The binder covered a helical surface of a DUF86 domain-containing protein from a Flavobacteriales bacterium, where aromatic and aliphatic side chains lay among polar and charged ones.

Target sequence: MERLEGFYADILRAIELIEDFLAQGHIDSFEAYTKHAMVRSAVERQLGIIGEAVNQIRKLDPAHPIPEADRIVQFRNRLIHSYDTIDDTFVWPIIQKHLHVLKATIRRALGQ

Starting 64-residue minibinder: MSRREELREKMKALIKEAGITLPEQVKAAEKRIEIHLDFFFKMGLEDEILESFRQYVKLFKEQN

The two are predicted to dock like this:
Amino acid sequence: MERLEGFYADILRAIELIEDFLAQGHIDSFEAYTKHAMVRSAVERQLGIIGEAVNQIRKLDPAHPIPEADRIVQFRNRLIHSYDTIDDTFVWPIIQKHLHVLKATIRRALGQ
Amino acid sequence: MSRREELREKMKALIKEAGITLPEQVKAAEKRIEIHLDFFFKMGLEDEILESFRQYVKLFKEQN
């Protein structure tokens, strides 16, 4: 379904935007990340978009689950509902450790 | 001792090593330990817990 491929493409685009924001902001450390409010806000927005797209994919096509989808959706839910408890120490390891794995998974799903 | 309990003890040590000694600050930092453990285990990021908590403690110290 072309709508399903659209959600996969949305995830890939969001990941690439995060990578671009970090590169353009010269963010190469946790300390640099914590000091760049505009990048932090933009990254958190893109992580929310990723989580929503993952959630829509699992609803539209439960036969082709994204690995670790539950973890990604749970993180997105924490971004939405936990205003005082989400901080850079939670976000930073996700962008450093999870995004490249998710990107590879999405590229494989898209035939790339 | 379970891995979760081993990590908890190491995280308590990080609070002490950072020089956080005021009782209310220690209590707040220790409460954060459980939040960190719950999040990182749920996310499958167990190997990242100690570095993430070290970063948290550094930020906590700088703000207090």
């Amino acid at each position: 379904m072309e709508r399903l491929e659209g959600f996969y493409a949305d995830i890939l685009r969001a990941i690439e935007l995060i990578e671009d924001f970090l590169a353009q902001g010269h963010i190469d450390s946790f300390e640099a990340y914590t000091k760049h409010a505009m990048v932090r806000s933009a990254v958190e927005r893109q992580l929310g978009i990723i989580g929503e797209a993952v959630n829509q994919i699992r609803k539209l096509d439960p036969a082709h689950p994204i690995p670790e989808a539950d973890r990604i959706v749970q993180f997105r839910n924490r971004l939405i509902h936990s205003y005082d408890t989400i901080d850079d120490t939670f976000v930073w390891p996700i962008i450093q450790k999870h995004l490249h794995v998710l990107k590879a998974t999405i590229r494989r799903a898209l035939g790339q | 001792m379970s891995r979760r309990e081993e990590l908890r003890e190491k995280m308590k040590a990080l609070i002490k090593e950072a020089g956080i000694t005021l009782p209310e600050q220690v209590k707040a930092a220790e409460k954060r330990i459980e939040i960190h453990l719950d999040f990182f285990f749920k996310m499958g990021l167990e190997d990242e817990i100690l570095e993430s908590f070290r970063q948290y403690v550094k930020l906590f110290k700088e703000q207090n």

The binder's second helix set Ile35, His36, Phe39 and Phe40 against target Phe90, while its Phe39 and Met43 reached target Phe75 and Ile94. Its third helix met target Lys97, Thr89 and Phe30. All structures and binding effects were model predictions, untested by any assay. Each round made replacements in the parent sequence, the best binder up to that point.

## Round 1: Positions 36 and 55

H36F with Q55N left the ranking about the same, and neither was kept. Binder Phe36 touched target Thr89 as well as Phe90, and the shorter Asn55 still reached target Phe30. Binder Arg32, however, left target Phe90, and binder Ser52 lost its hydrogen bond to the target's Thr89 backbone, perhaps cancelling any gain.

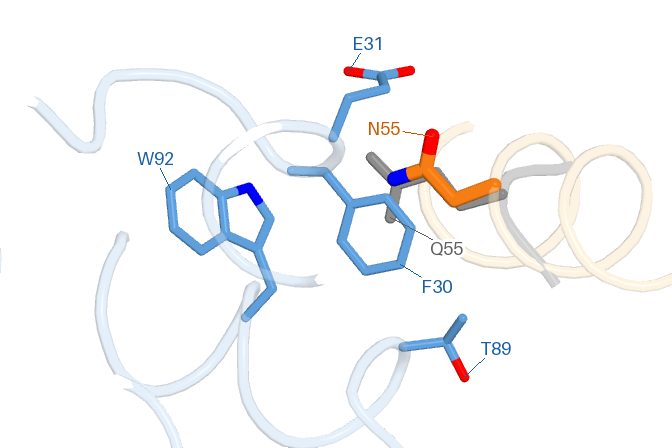
Q55N is shown near target Phe30 and Thr89, with the old side chain gray, the new one orange and target residues blue. These views use one predicted model apiece and draw its polar contacts as dashes; the text goes by what most predictions agree on, which may be fewer bonds.

## Round 2: Positions 40 and 48

F40W with E48D was predicted to diminish binding. Binder Trp40 retained target Phe90 and Pro93, while Asp48 turned a simple contact with target Lys97 into a salt bridge and hydrogen-bonded to target His98. The cost may have arisen elsewhere: binder Arg32 lost target Phe90, and binder Met43 lost target Ile94 and His98.

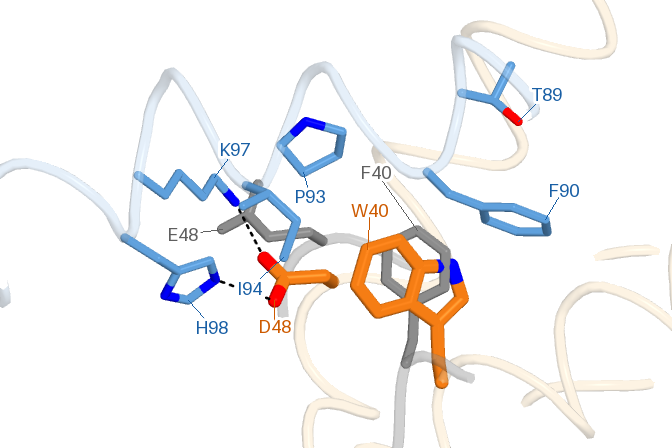
F40W and E48D appear with target Phe90, Pro93, Lys97 and His98.

## Round 3: Position 55

Q55F alone ranked worse. The new ring lay against target Phe30, as the glutamine had, so the contacts did not explain the decline.

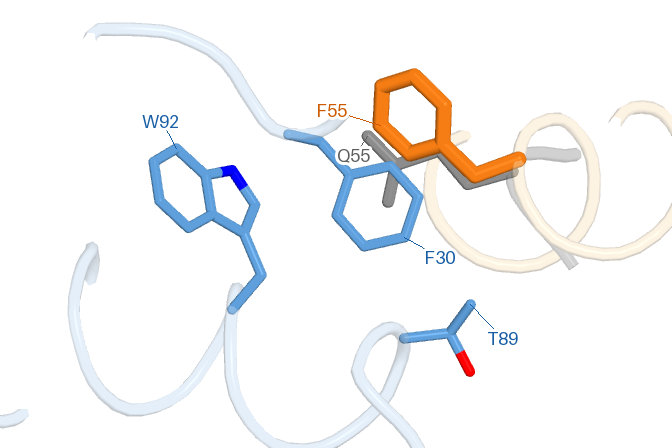
Q55F is drawn beside target Phe30, Thr89 and Trp92.

## Round 4: Positions 36 and 55

With H36N and Q55F, the modelled interface deteriorated. Binder Asn36 stayed on target Phe90, and Phe55 spread from target Phe30 to Thr89, Trp92 and Pro93. Despite other gains, binder Ile35, Phe40 and Met43 lost target Phe90, Pro93 and Ile94, respectively, suggesting a poorer seat for the second helix.

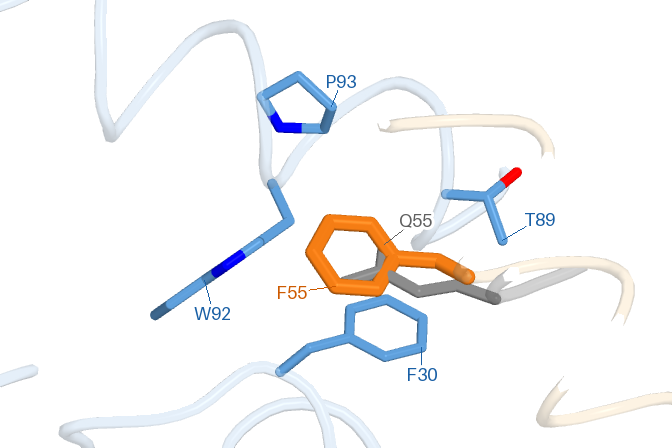
Q55F appears with target Phe30, Thr89, Trp92 and Pro93.

## Round 5: Positions 36 and 55

H36M with Q55N made no clear difference to predicted binding. Flexible methionine preserved the contact with target Phe90, and asparagine that with target Phe30, although binder Ser52 again lost its hydrogen bond. The parent sequence stood.

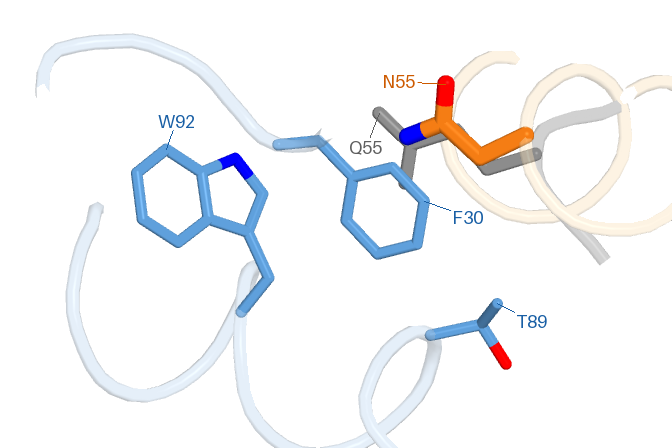
Q55N is shown beside target Phe30, Thr89 and Trp92.

## Round 6: Positions 43 and 55

M43F with Q55M was expected to hurt. Binder Met43 had touched target Arg71, Phe75 and Ile94 and made a backbone hydrogen bond to target His98. Phe43 bonded to Arg71 instead and lay against target Gln74 and Phe75, while binder Met55 added target Trp92. The rigid ring may have fitted less well than methionine, but its effect was not isolated.

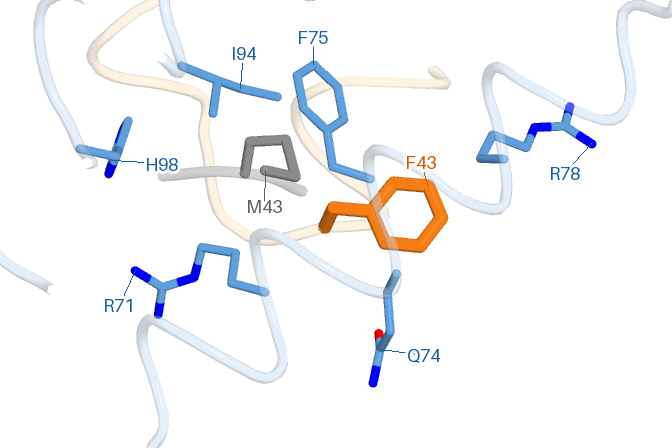
M43F is drawn among target Arg71, Gln74, Phe75, Ile94 and His98.

## Round 7: Position 42

K42Q improved the modelled interface and entered the parent sequence. Near the end of the binder's second helix, Lys42 had touched target Gln74 and made a backbone hydrogen bond to target Arg71. Glutamine kept both and added hydrogen bonds to target Gln74 and Arg78. A neutral amide, able to donate and accept hydrogen bonds, probably suited this arginine-rich edge better than a positive charge.

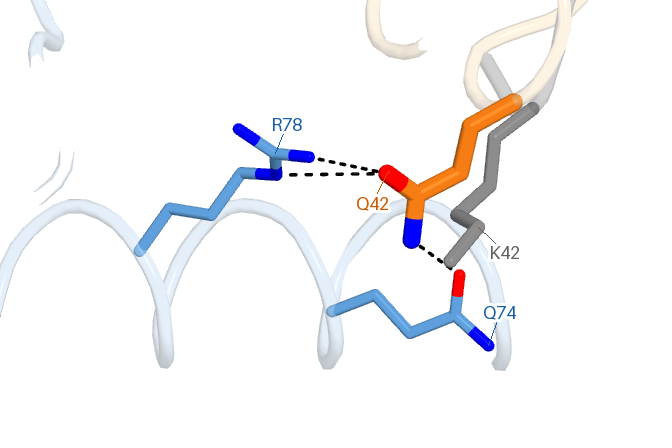
K42Q appears beside target Gln74 and Arg78.

## Round 8: Positions 40 and 48

F40W with E48D ranked worse than the new parent sequence. Binder Trp40 added target Ile94, while Asp48 kept the salt bridge that Glu48 now made to target Lys97 and gained target Pro93 and His98. Losses elsewhere, including the hydrogen bond from binder Gln42 to target Gln74, may have outweighed these additions.

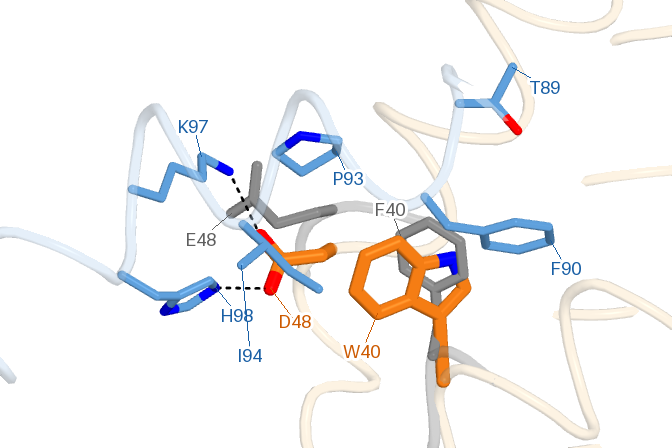
F40W and E48D are shown with target Pro93, Ile94, Lys97 and His98.

## Round 9: Position 36

On its own, H36F was predicted to diminish binding. The ring added target Thr89 to the histidine's contact with target Phe90. As in round 1, binder Arg32 lost Phe90 and binder Ser52 lost its hydrogen bond, suggesting that phenylalanine disturbed its neighbours in this setting.

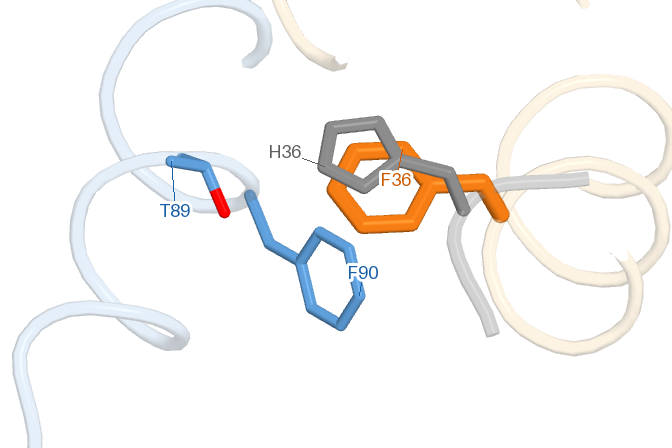
H36F is drawn next to target Thr89 and Phe90.

## Round 10: Positions 48 and 55

E48D with Q55N was predicted to boost binding, and both third-helix replacements were carried forward. Binder Asp48 retained the salt bridge to target Lys97, touched target Pro93 and hydrogen-bonded to target His98. Binder Asn55 stayed on target Phe30, and binder Glu51 also paired with Lys97, though the binder's Phe39 lost target Ile94 and its Leu45 lost Lys97. The shorter acid plausibly suited this basic patch, but it had ranked worse alongside F40W and could not take sole credit.

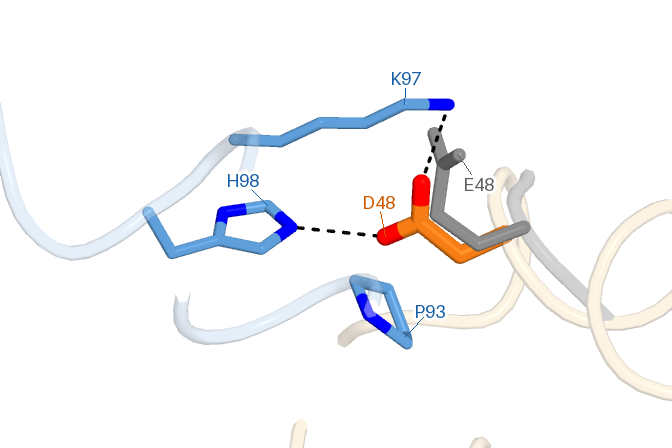
E48D appears with target Pro93, Lys97 and His98.

## Round 11: Positions 51 and 56

The modelled interface deteriorated with E51D and Y56H. In the binder's third helix, Asp51 preserved the salt bridge to target Lys97, and His56, like the tyrosine, only grazed target Thr89. Binder His36 even gained a hydrogen bond to Thr89, leaving the result unexplained.

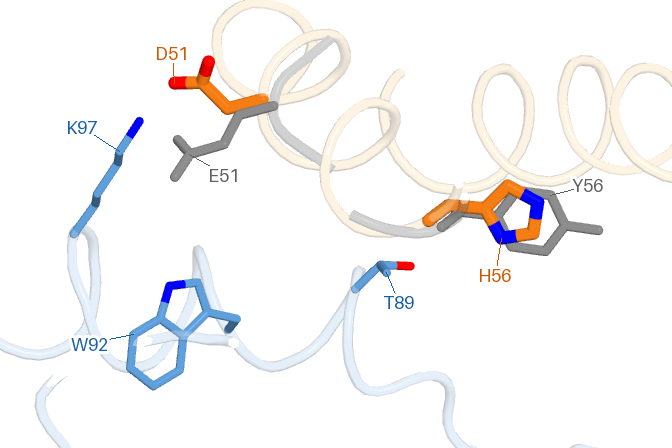
E51D and Y56H are shown near target Thr89, Trp92 and Lys97.

## Round 12: Positions 39 and 55

F39V with N55V ranked far worse. Binder Phe39 had spanned target Phe75, Arg78 and Phe90, and Asn55 had met target Phe30, but the new binder could not be placed reliably. Valine was probably too small to stand in for the central ring, although N55V may have contributed.

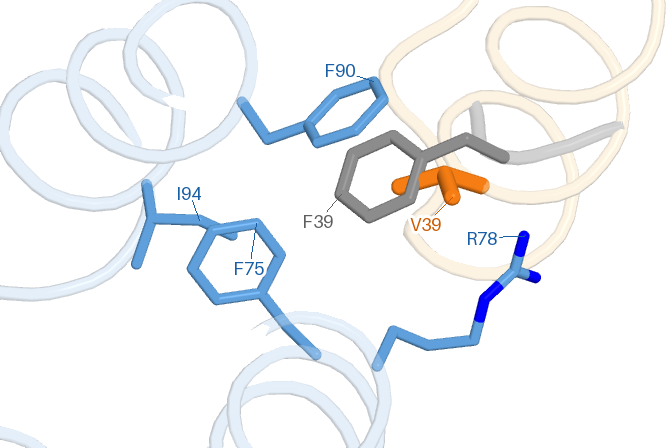
F39V is drawn with target Phe75, Arg78, Phe90 and Ile94.

## Round 13: Position 36

H36Y was expected to hurt binding. Tyrosine kept target Phe90 and both touched and hydrogen-bonded to target Thr89, but binder Phe40 lost target Pro93. The added polar bond may not have repaid that lost packing.

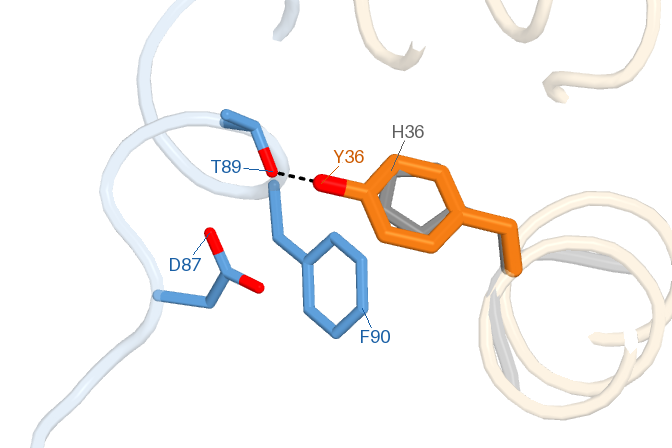
H36Y appears beside target Asp87, Thr89 and Phe90.

## Round 14: Positions 42 and 59

Q42Y with L59F was predicted to diminish binding sharply. Binder Tyr42 still hydrogen-bonded to target Gln74 but lost the backbone bond to target Arg71. On the third helix, binder Phe59 reached target Thr34 as well as Phe30. Added bulk at either site may have shifted the binder unfavorably.

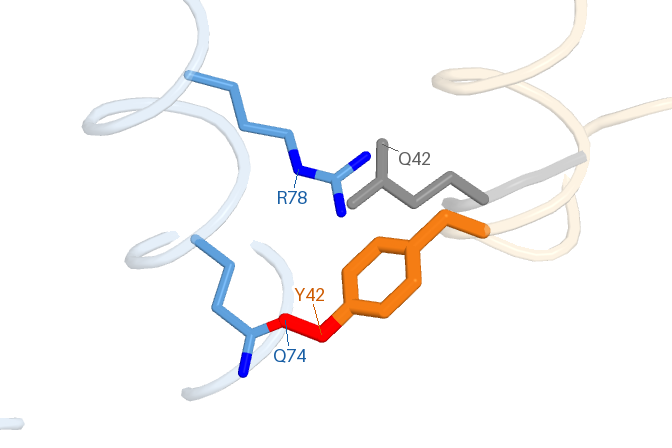
Q42Y is shown with target Gln74 and Arg78.

## Round 15: Positions 36 and 40

Together, H36F and F40W improved the modelled interface, and both joined the parent sequence. Each ring retained target Phe90, with binder Phe36 adding target Ile86 and Thr89, and binder Trp40 extending from target Pro93 to Ile94. This time binder Ser52 kept its hydrogen bond. Neither replacement had featured in an earlier gain, so the broader hydrophobic cover probably depended on their pairing or on the remodelled third helix.

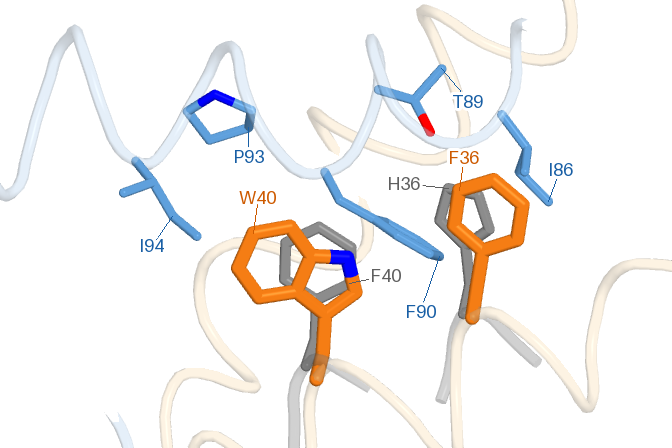
H36F and F40W appear among target Ile86, Thr89, Phe90, Pro93 and Ile94.

## Round 16: Positions 16 and 63

K16V with Q63N ranked about level with the parent sequence and was not adopted. These positions, in the binder's first and third helices, had no persistent target contact before or after.

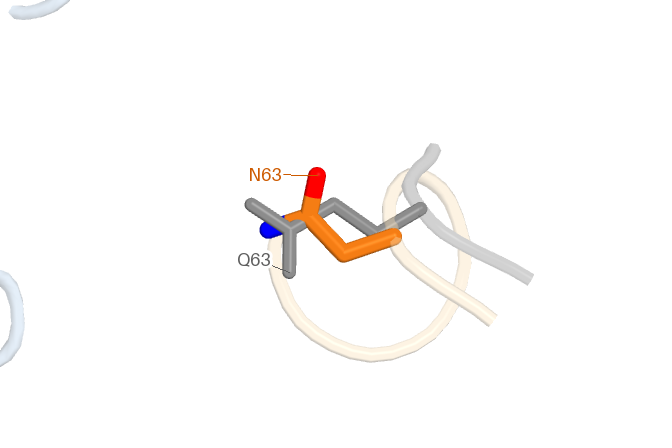
Q63N is shown with no target residue close enough to draw.

## Round 17: Positions 54 and 63

R54K with Q63N was expected neither to help nor to hurt, and the parent sequence remained. Both third-helix replacements conserved their chemistry, and neither old nor new side chains engaged the target consistently.

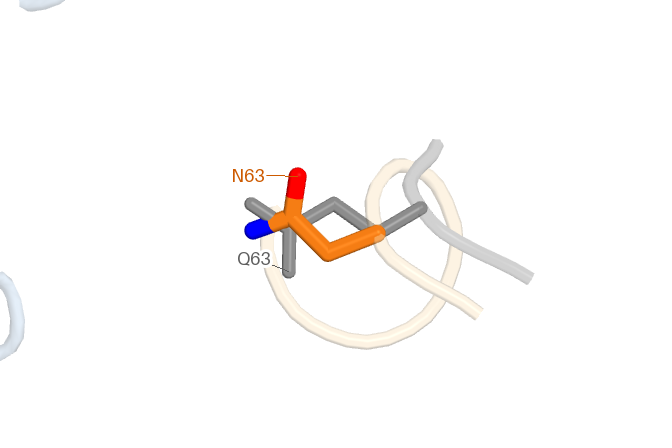
Q63N appears without any target residue in drawing range.

## Round 18: Positions 42 and 55

With Q42D and N55W, the modelled interface deteriorated severely. Binder Asp42 lost the hydrogen bond to target Gln74 and found no stable partner, while Trp55 merely retained target Phe30. Binder Trp40, Met43 and Asp48 lost packing against target Ile94, Phe75 and His98, respectively. Aspartate may have been too short, tryptophan too bulky, or both.

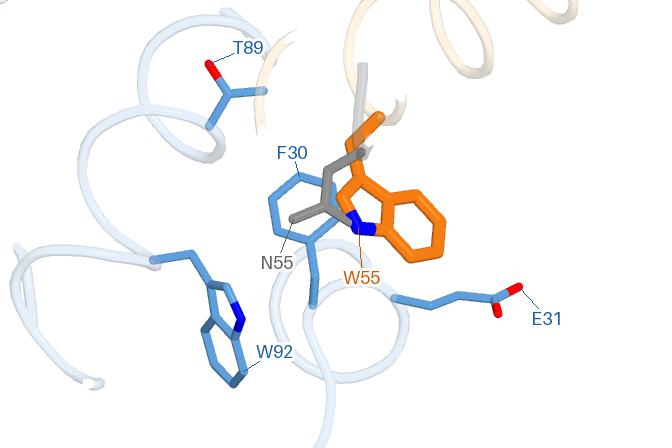
N55W is drawn near target Phe30, Glu31, Thr89 and Trp92.

## What the predictions favored

The best design emerged from round 15. It carried H36F, F40W, K42Q, E48D and Q55N, ranked far better than the start and had a confidently predicted interface.

Final sequence: MSRREELREKMKALIKEAGITLPEQVKAAEKRIEIFLDFWFQMGLEDDILESFRNYVKLFKEQN

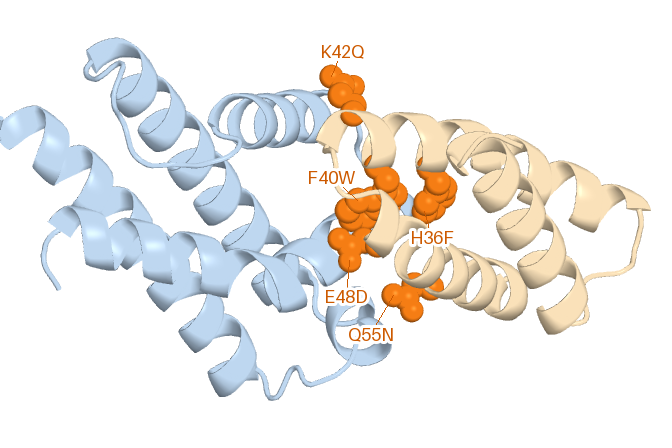
The whole final complex is shown with the target pale blue, the binder pale orange and side chains that differ from the start as orange spheres.

The predictions favored a hydrophobic face around target Phe90, built from binder Ile35, Phe36, Phe39 and Trp40, with the binder's Phe39 and flexible Met43 covering target Phe75. Phe36 and Trp40 were favored only as a pair, once binder Asp48 and Asn55 were present.

Around this core, the preferred side chains were mostly polar. Binder Gln42 offered a neutral amide to target Gln74, the binder acids Asp48 and Glu51 paired with target Lys97, and Asp48 also bonded to target His98. Binder Ser52 held the backbone of target Thr89, binder Lys58 paired with target Glu31, and binder Asn55 and Leu59 rested on target Phe30.

The clearest binder choices to avoid were phenylalanine at 55, and tyrosine or an unaccompanied phenylalanine at 36, each of which ranked worse alone. The largest predicted losses came from paired replacements, so their causes were less certain, but they argued against shrinking Phe39, exchanging Gln42 for an aromatic or a short acid, and presenting larger rings to target Phe30.